The binder covers a surface built mainly of β-strands, bordered by loops and a few helical residues, on Rpo7, a subunit of DNA-directed RNA polymerase from the Stenosarchaea group. The binder is a nanobody, with three variable loops (CDR1, CDR2 and CDR3) on a conserved framework. All structures and binding effects here are inferred by computation, not observed in experiments.

Target sequence: MYKRVRLTDTVEVPPKHLADVSNERVKALLQDKLEGRMDEDVGSVVSVIDVHDIGEGAVLPNRPGVYYEAEFDALTYDPDMQEVIDGTVVETVEFGAFVGIGPVDGLLHVSQITDEYLTFDGANQQLASSDSDKTLGVDDAVRARIVTKSIDERNPRDSKIGLTAKQPGLGKHEWLESEQRRREQQGESVEEAN

Starting nanobody: EVQLVESGGGLVQPGGSLRLSCTASGMLSNVQAMGWYRQAPGNQRELAATITSLGYLYYADSVKGRFTISRDKNTVYLQMNSLKPEDTAVYYCHLLRKSSSGEYLNYWGQGTQVTVSS

The predicted pose of the binder on its target:
């Protein structure tokens, strides 16, 4: 879930910028420090929005710059358990697909994609069914549910978000669209899920 | 590698409306947000509105209720209604994407002038 949050953090202003300690300078330093990082309590910092206050500078031993405490707003994303999201496949591997779900990646394990048996085709960088024409490859759009979450603050790329697409109304968008057209041709309508 | 093509700026009277558009092209993997910043003369550049890849809408308090951001694939729109003289600024299209190494990359349009005066 995205949130607007008020945060406080410190930045080191390097010596070359000490004549110009402005909200804009401090915002840029906060962006470099925080955007793309994961925090267990806040989630992923997507954007530093506004700097409201900059404290007095402090010099620390063995550091060439001056440290400033800043109060600011940030847009954050913290994945919610059971949240249904639309994502894009960024990579396929033998055990599944990594799916970009906004600011973070999730793993869609091969057993969680569809009821059909899928095998990895490394030559085409896709997962393919032996029972149908279904494939899942890089850049494919997928609707999935978040079913596991483990956040690693030290190494954000080691954070793990587990996904499933193996439920009614989930799966590759192409497959969902094909199913909807088939039901409409048969005189059925699919009731929209909550 | 990412190009942003803006349109829709201009001169309007107070209370008028404008619609900005911006189309992104090039290396568009892992787009996190698209939106609009603005900068009036003598002021800092501020985020006016953004829409995230998951559809979250953000508006600055100064524009909330008057501006509406929307996105259709790689094009972002800003509908600006009930315009005021304080909305006069250069409006910059902005795109945030995440590289394969996890680095956030910011891209900017050339800017389009919006002038609200009688």
């Amino acid at each position: 879930m995205y949130k607007r949050v008020r945060l406080t953090d410190t930045v080191e202003v390097p010596p070359k910028h000490l004549a110009d300690v402005s909200n804009e300078r401090v915002k840029a330093l906060l962006q470099d420090k925080l955007e793309g990082r994961m925090d267990e309590d806040v989630g992923s910092v997507v954007s530093v929005i506004d700097v409201h206050d900059i404290g007095e500078g402090a010099v620390l031993p063995n550091r060439p710059g001056v440290y400033y405490e800043a109060e600011f707003d940030a847009l954050t994303y913290d994945p919610d358990m059971q949240e249904v999201i639309d994502g894009t496949v960024v990579e396929t591997v033998e055990f599944g697909a990594f799916v970009g779900i906004g600011p973070v990646d999730g793993l869609l394990h091969v057993s969680q994609i569809t009821d059909e048996y899928l095998t990895f085709d490394g030559a085409n960088q896709q997962l393919a069914s032996s029972d149908s024409d279904k494939t899942l490859g890089v850049d494919d759009a997928v609707r999935a549910r978040i079913v596991t979450k483990s956040i690693d603050e030290r190494n954000p790329r080691d954070s793990k978000i587990g996904l499933t697409a193996k439920q009614p109304g989930l799966g590759k968008h192409e497959w969902l669209e094909s199913e909807q057209r088939r039901r409409e041709q048969q005189g059925e309508s699919v009731e929209e899920a909550n | 590698e990412v190009q942003l093509v803006e349109s829709g700026g201009g001169l309007v009277q107070p209370g008028g409306s404008l619609r900005l558009s911006c189309t992104a092209s090039g290396m568009l993997s892992n787009v996190q947000a698209m939106g609009w910043y603005r900068q009036a003369p003598g002021n800092q550049r501020e985020l006016a509105a953004t829409i995230t890849s998951l559809g979250y809408l953000y508006y600055a308090d100064s524009v909330k209720g008057r501006f509406t951001i929307s996105r259709d694939k790689n094009t972002v729109y800003l509908q600006m209604n009930s315009l005021k003289p304080e909305d006069t600024a250069v409006y910059y299209c902005h795109l945030l994407r995440k590289s394969s190494s996890g680095e956030y990359l910011n891209y900017w349009g050339q800017g389009t002038q919006v002038t609200v005066s009688s």

Residues are numbered sequentially along each chain, not by an antibody scheme. Each design makes one nanobody substitution in the best design so far, initially the starting sequence, and is compared with it.

## Lysine at 54

What does Leu54Lys do in CDR2? By the model, it makes the nanobody far less likely to bind. Leu54 packs against target Tyr2, Tyr77, Ile101 and Gly102, and the lysine variant has no reliable pose. A charge is probably costly in this largely nonpolar patch.

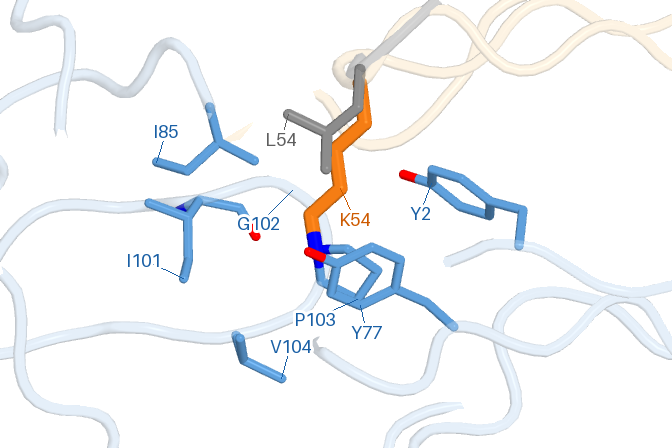
Leu54Lys is laid onto the earlier pose, with the old side chain gray, the new one orange, and target residues including Tyr2, Tyr77 and Ile101 blue. Each close-up shows one of several predicted models, with close polar atoms joined by dashes; only those that persist from model to model count as bonds in the text.

## Isoleucine at 104

How does Tyr104Ile, in CDR3, fare? This design is much less likely to bind, by the model. The tyrosine rests on target Gly36 and Val46. Isoleucine is also hydrophobic but is branched and has no hydroxyl; with no dependable pose, it is unclear which difference matters.

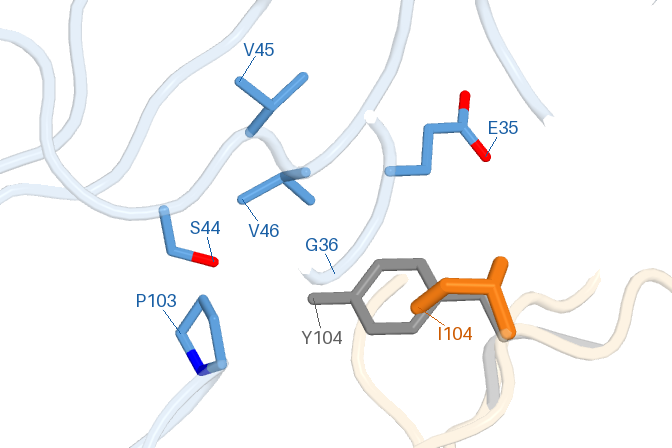
Tyr104Ile is overlaid on the earlier pose near target Gly36 and Val46.

## Isoleucine at 101

What follows from Ser101Ile in CDR3? The model makes binding less likely. The serine only grazes target Arg157, and the variant cannot be placed with confidence. A greasy side chain may be unwelcome at this polar edge, though so faint a contact explains little.

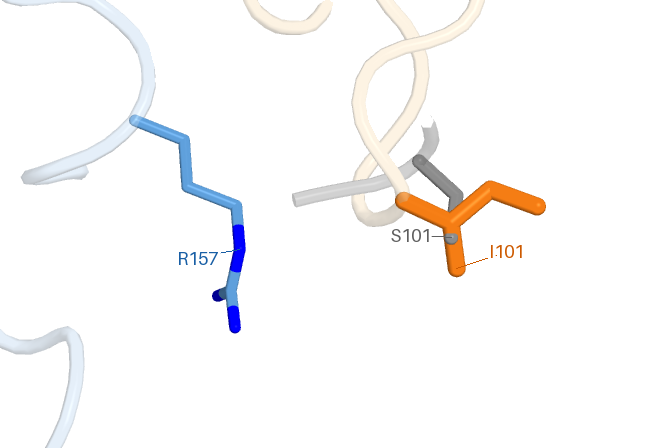
Ser101Ile is shown with target Arg157.

## Alanine at 54

How does Leu54Ala compare? Binding is far less likely, by the model, and no convincing pose emerges. A methyl group cannot span target Tyr2, Tyr77, Ile101 and Gly102 as leucine does. Together with the lysine result, this suggests the patch needs nonpolar bulk as well as a lack of charge.

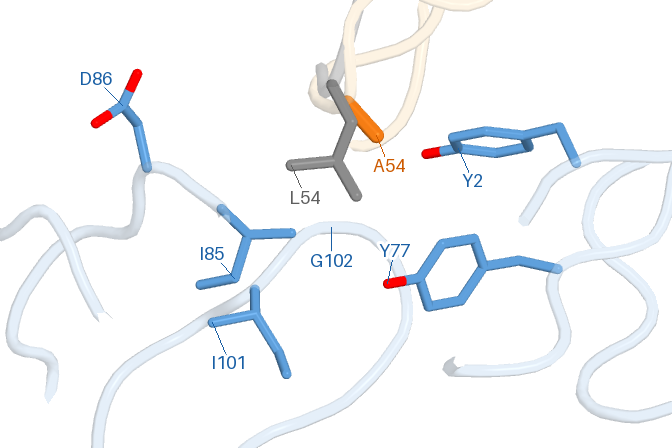
Leu54Ala is laid onto the earlier pose beside target Tyr2, Tyr77 and Ile101.

## Leucine at 104

What happens with Tyr104Leu? The model finds this nanobody far less likely to bind. No trustworthy arrangement replaces tyrosine's packing on target Gly36 and Val46. Leucine branches farther from the backbone than isoleucine, yet fares similarly, so hydrophobicity alone seems insufficient.

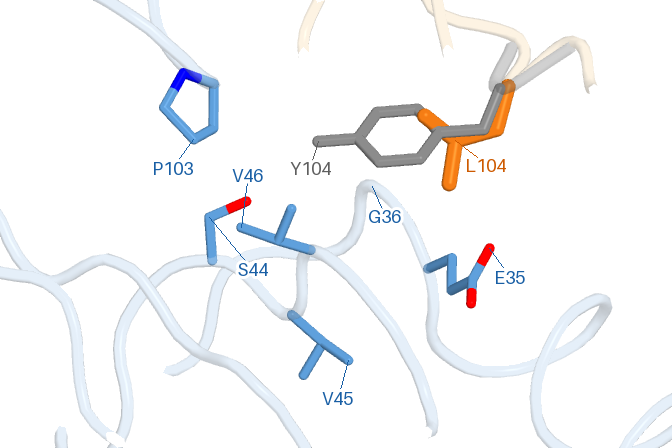
Tyr104Leu is superposed on the earlier pose near target Gly36 and Val46.

## Valine at 104

What is the effect of Tyr104Val? It is less likely to bind, by the model, though the drop is smaller than with leucine or isoleucine. The ring that lay against target Gly36 and Val46 is gone and the pose is uncertain, leaving the milder penalty unexplained.

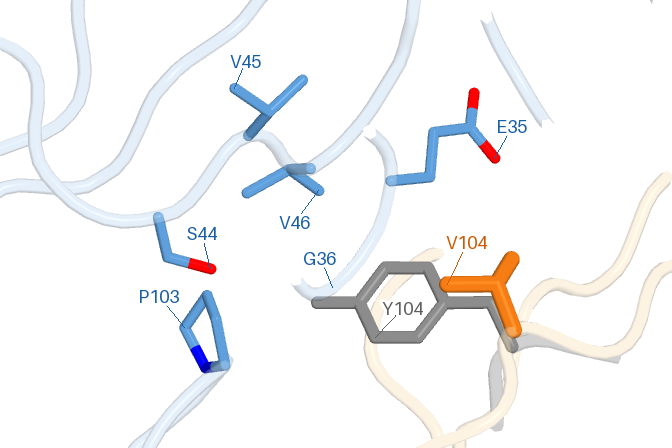
Tyr104Val is placed on the earlier pose beside target Gly36 and Val46.

## Arginine at 56

How does CDR2 take Tyr56Arg? By the model, the design becomes much less likely to bind. Tyr56 lies against target Tyr2 and Leu75, whereas the arginine variant finds no reliable position. Those side chains probably prefer an uncharged ring to a flexible cation.

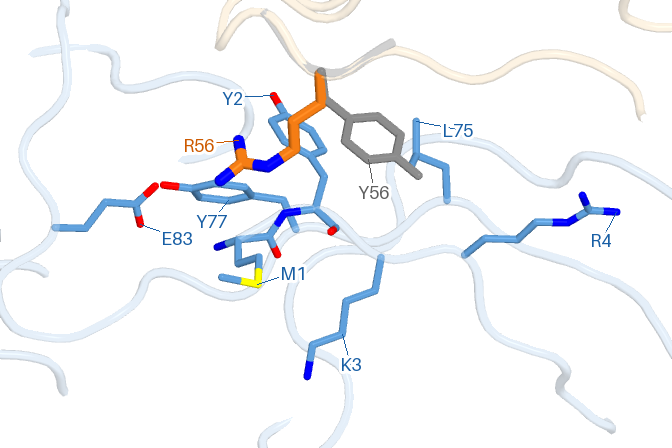
Tyr56Arg is overlaid on the earlier pose near target Tyr2, Arg4 and Leu75.

## Phenylalanine at 98

What does Lys98Phe change in CDR3? It leaves the nanobody far less likely to bind, by the model. Lys98 hydrogen-bonds to the backbone of target Pro103, and the variant has no well-supported pose. A phenyl ring cannot donate that bond, which may account for the loss.

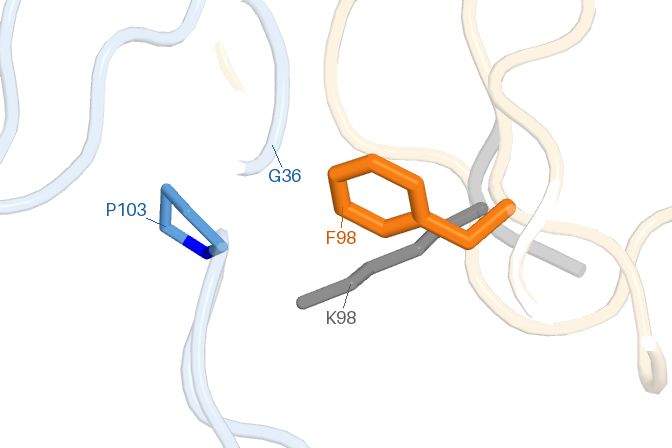
Lys98Phe is laid onto the earlier pose with target Gly36 and Pro103.

## Lysine at 56

Where does Tyr56Lys lead? The model rates binding far less likely. As with arginine, the packing on target Tyr2 and Leu75 gives way to an uncertain pose. Both substitutions remove a ring and add positive charge, so these two possible causes cannot be separated.

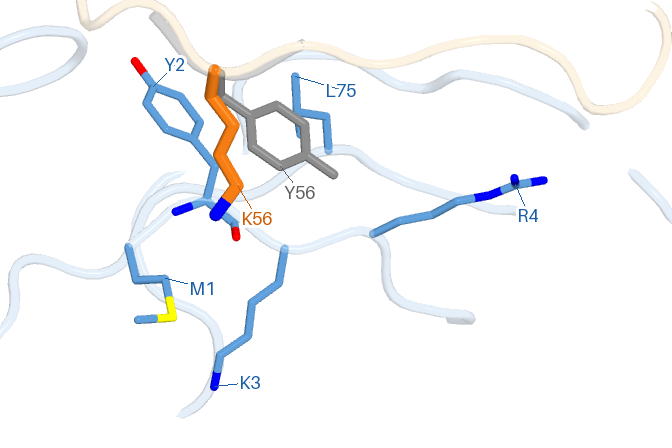
Tyr56Lys is superposed on the earlier pose near target Tyr2, Arg4 and Leu75.

## Asparagine at 104

How does Tyr104Asn turn out? This variant is far less likely to bind, by the model, and lacks a credible pose. The short amide offers hydrogen-bonding groups but little surface to cover target Gly36 and Val46, although the contacts cannot establish the cause. The starting sequence is still the best design so far.

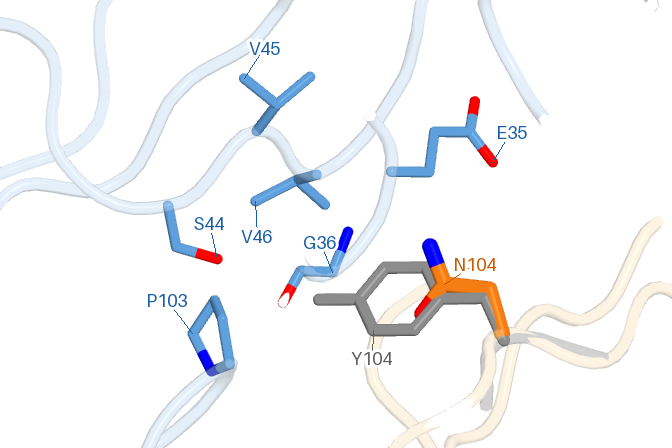
Tyr104Asn is overlaid on the earlier pose beside target Glu35, Gly36 and Val46.

## Isoleucine at 96

What comes of Leu96Ile in CDR3? By the model, the nanobody is far more likely to bind, and this becomes the best design so far. Leucine just brushes target Val46; isoleucine brushes both Val46 and Ser47. Elsewhere, nanobody Tyr58 gains a hydrogen bond to target Arg4.

These small changes hardly explain so large a gain. One possibility is that isoleucine, which branches next to the backbone and favors extended conformations, steadies the base of CDR3.

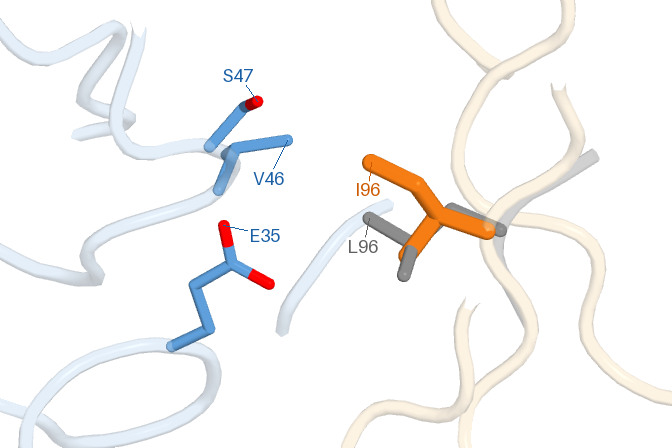
Leu96Ile is shown with target Glu35, Val46 and Ser47.

## Glycine at 53

What does Ser53Gly do in CDR2? Binding becomes less likely, by the model, than for the Leu96Ile design. Serine lightly touches target Tyr2 and Gly102, but the pose shifts and glycine grazes target Lys160 instead. Nanobody Leu54 loses its packing on target Ile101, and Tyr58 its bond to target Arg4. Glycine's flexibility may loosen the loop.

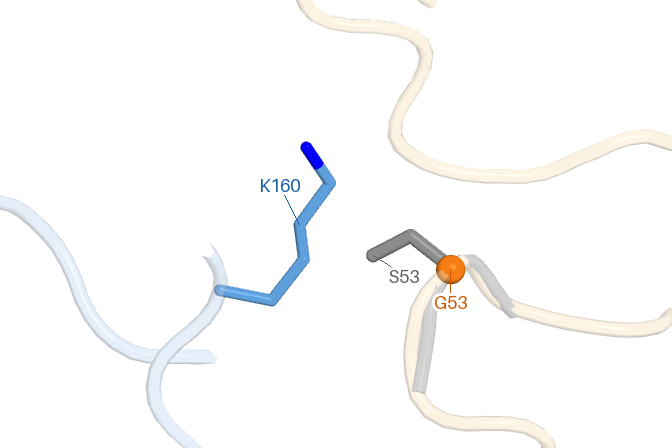
Ser53Gly is shown near target Lys160, with the old binder laid onto the new pose.

## Glutamine at 104

How does Tyr104Gln perform? The model judges it less likely to bind. In the best design so far, tyrosine packs on target Glu35, Gly36 and Val46. Glutamine keeps only the Gly36 packing and hydrogen-bonds to the Val46 backbone. Nanobody Asp61 gains a salt bridge to target Arg4, while Leu54 loses target Ile101. The new polar contacts apparently do not make up for what is lost.

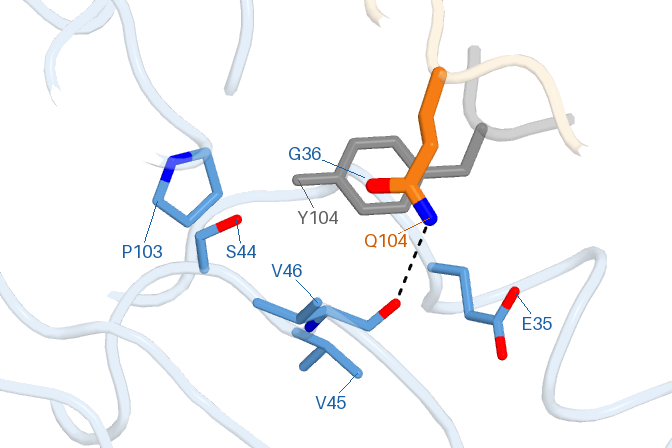
Tyr104Gln is shown with target Glu35, Gly36 and Val46.

## Tyrosine at 52

What results from Thr52Tyr in CDR2? The design is much less likely to bind, by the model. Threonine packs against and hydrogen-bonds to target Tyr2. Tyrosine keeps that packing, reaches target Val46, Ser47 and Leu75, and moves its hydrogen bond to Ser47. Nanobody Leu54 gains a backbone bond to target Tyr2 and contact with Pro103.

However, nanobody Leu47, Leu54 and Tyr58 lose their links to target Ile49, Ile101 and Arg4, respectively, in the last case a hydrogen bond. The large ring seems to make its contacts by disturbing the surrounding fit.

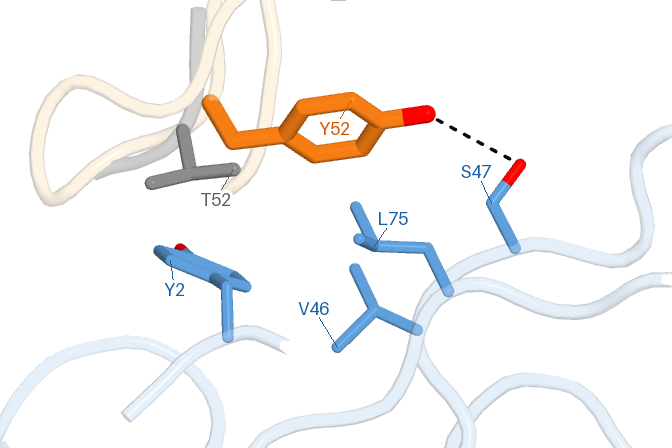
Thr52Tyr is shown among target Tyr2, Val46, Ser47 and Leu75.

## Glutamine at 96

What is the consequence of Ile96Gln? By the model, binding is far less likely. Isoleucine's light touch on target Val46 and Ser47 is replaced by a hydrogen bond to the Val46 backbone. That bond may not repay the cost of stripping water from an amide, or of losing the branched shape.

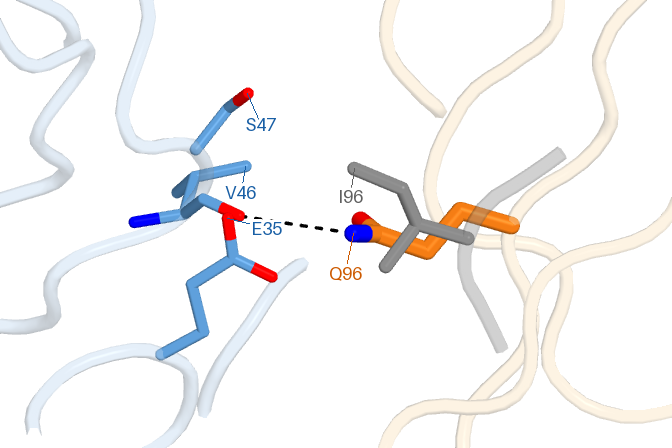
Ile96Gln is shown with target Glu35, Val46 and Ser47.

## Leucine at 58

How does Tyr58Leu fare in CDR2? It is more likely to bind, by the model, and joins Leu96Ile in the best design so far. Tyrosine hydrogen-bonds to target Arg4 and packs on Arg4 and Ile49; leucine keeps only the Arg4 packing. Framework Gln44 gains a hydrogen bond to target Asn23.

The smaller side chain may let the framework settle more comfortably. Tyrosine's bond to Arg4 appears dispensable, so it is a doubtful explanation for the earlier changes in outcome.

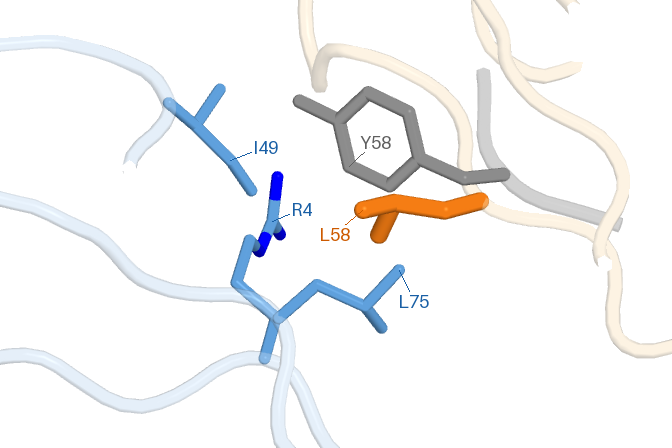
Tyr58Leu is shown beside target Arg4, Ile49 and Leu75.

## Phenylalanine at 96

What happens with Ile96Phe? The model makes this design far less likely to bind. Phenylalanine packs against target Val46 and Ser47, which isoleucine only skims, so closer contact brings no benefit here. With leucine and glutamine also trailing, the position seems to favor isoleucine's particular shape.

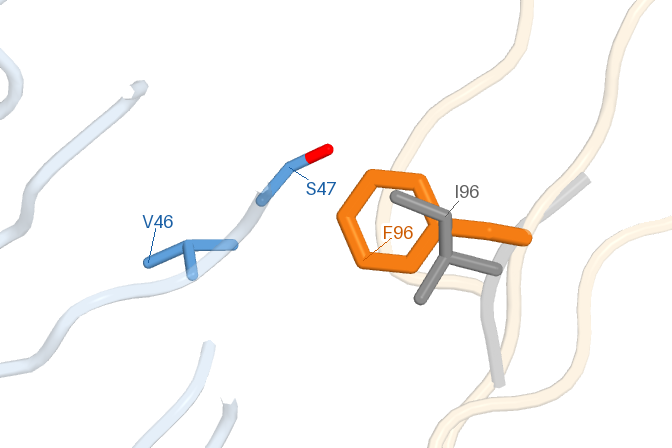
Ile96Phe is shown with target Val46 and Ser47.

## Serine at 104

What does Tyr104Ser do? By the model, it is about as likely to bind as the best design so far, and it is not carried forward. Serine gives up packing on target Gly36 and Val46 but touches and hydrogen-bonds to Glu35, while nanobody Ile96 now packs on target Ser47.

These gains may offset the missing ring, which is not essential in this background. Serine and tyrosine share a hydroxyl, but the other replacements were made in earlier backgrounds, so its importance remains uncertain.

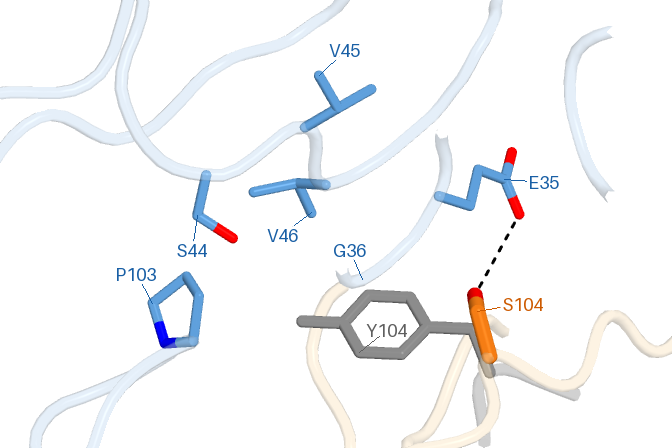
Tyr104Ser is shown near target Glu35, Gly36 and Val46.

## What the target favors

The best design overall is Tyr58Leu+Leu96Ile. By the model, it is far more likely to bind than the starting nanobody, and its interface is predicted with confidence.

Final nanobody: EVQLVESGGGLVQPGGSLRLSCTASGMLSNVQAMGWYRQAPGNQRELAATITSLGYLLYADSVKGRFTISRDKNTVYLQMNSLKPEDTAVYYCHLIRKSSSGEYLNYWGQGTQVTVSS

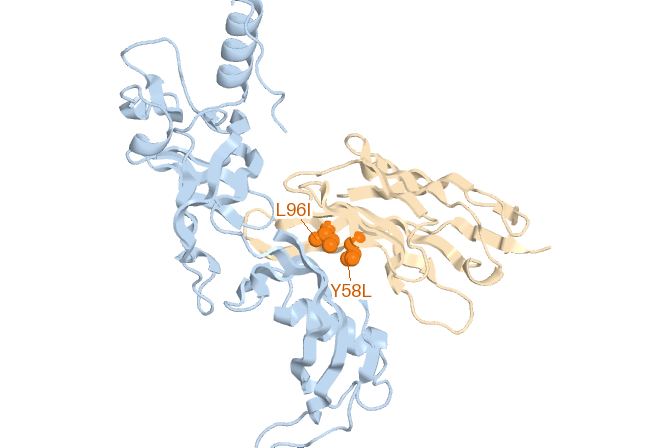
The final complex has the target in pale blue, the binder in pale orange, and the Tyr58Leu+Leu96Ile side chains as orange spheres.

The predictions favor a CDR2 with compact Thr52, bulky nonpolar Leu54 and aromatic Tyr56 gathered around target Tyr2, and with Leu54 and Tyr56 also covering target Tyr77 and Leu75, respectively. Serine is preferred to glycine at 53, and leucine to tyrosine at 58, against target Arg4.

In CDR3, they favor β-branched Ile96 beside target Val46, a hydrogen-bond donor such as Lys98 for the target Pro103 backbone, small polar Ser101 near target Arg157, and tyrosine or serine at 104 beside target Glu35. Nanobody Gln32, Gln44, Leu47, Tyr59, Asp61 and Asn106 add supporting contacts but were not varied.

The predictions argue against positive charge at 54 or 56, shrinking 54 to alanine, rings at 52, 96 or 98, an amide at 96, isoleucine at 101, and branched aliphatic or amide side chains at 104. On this surface, they favor side chains that fit their surroundings over those that simply touch more of the target.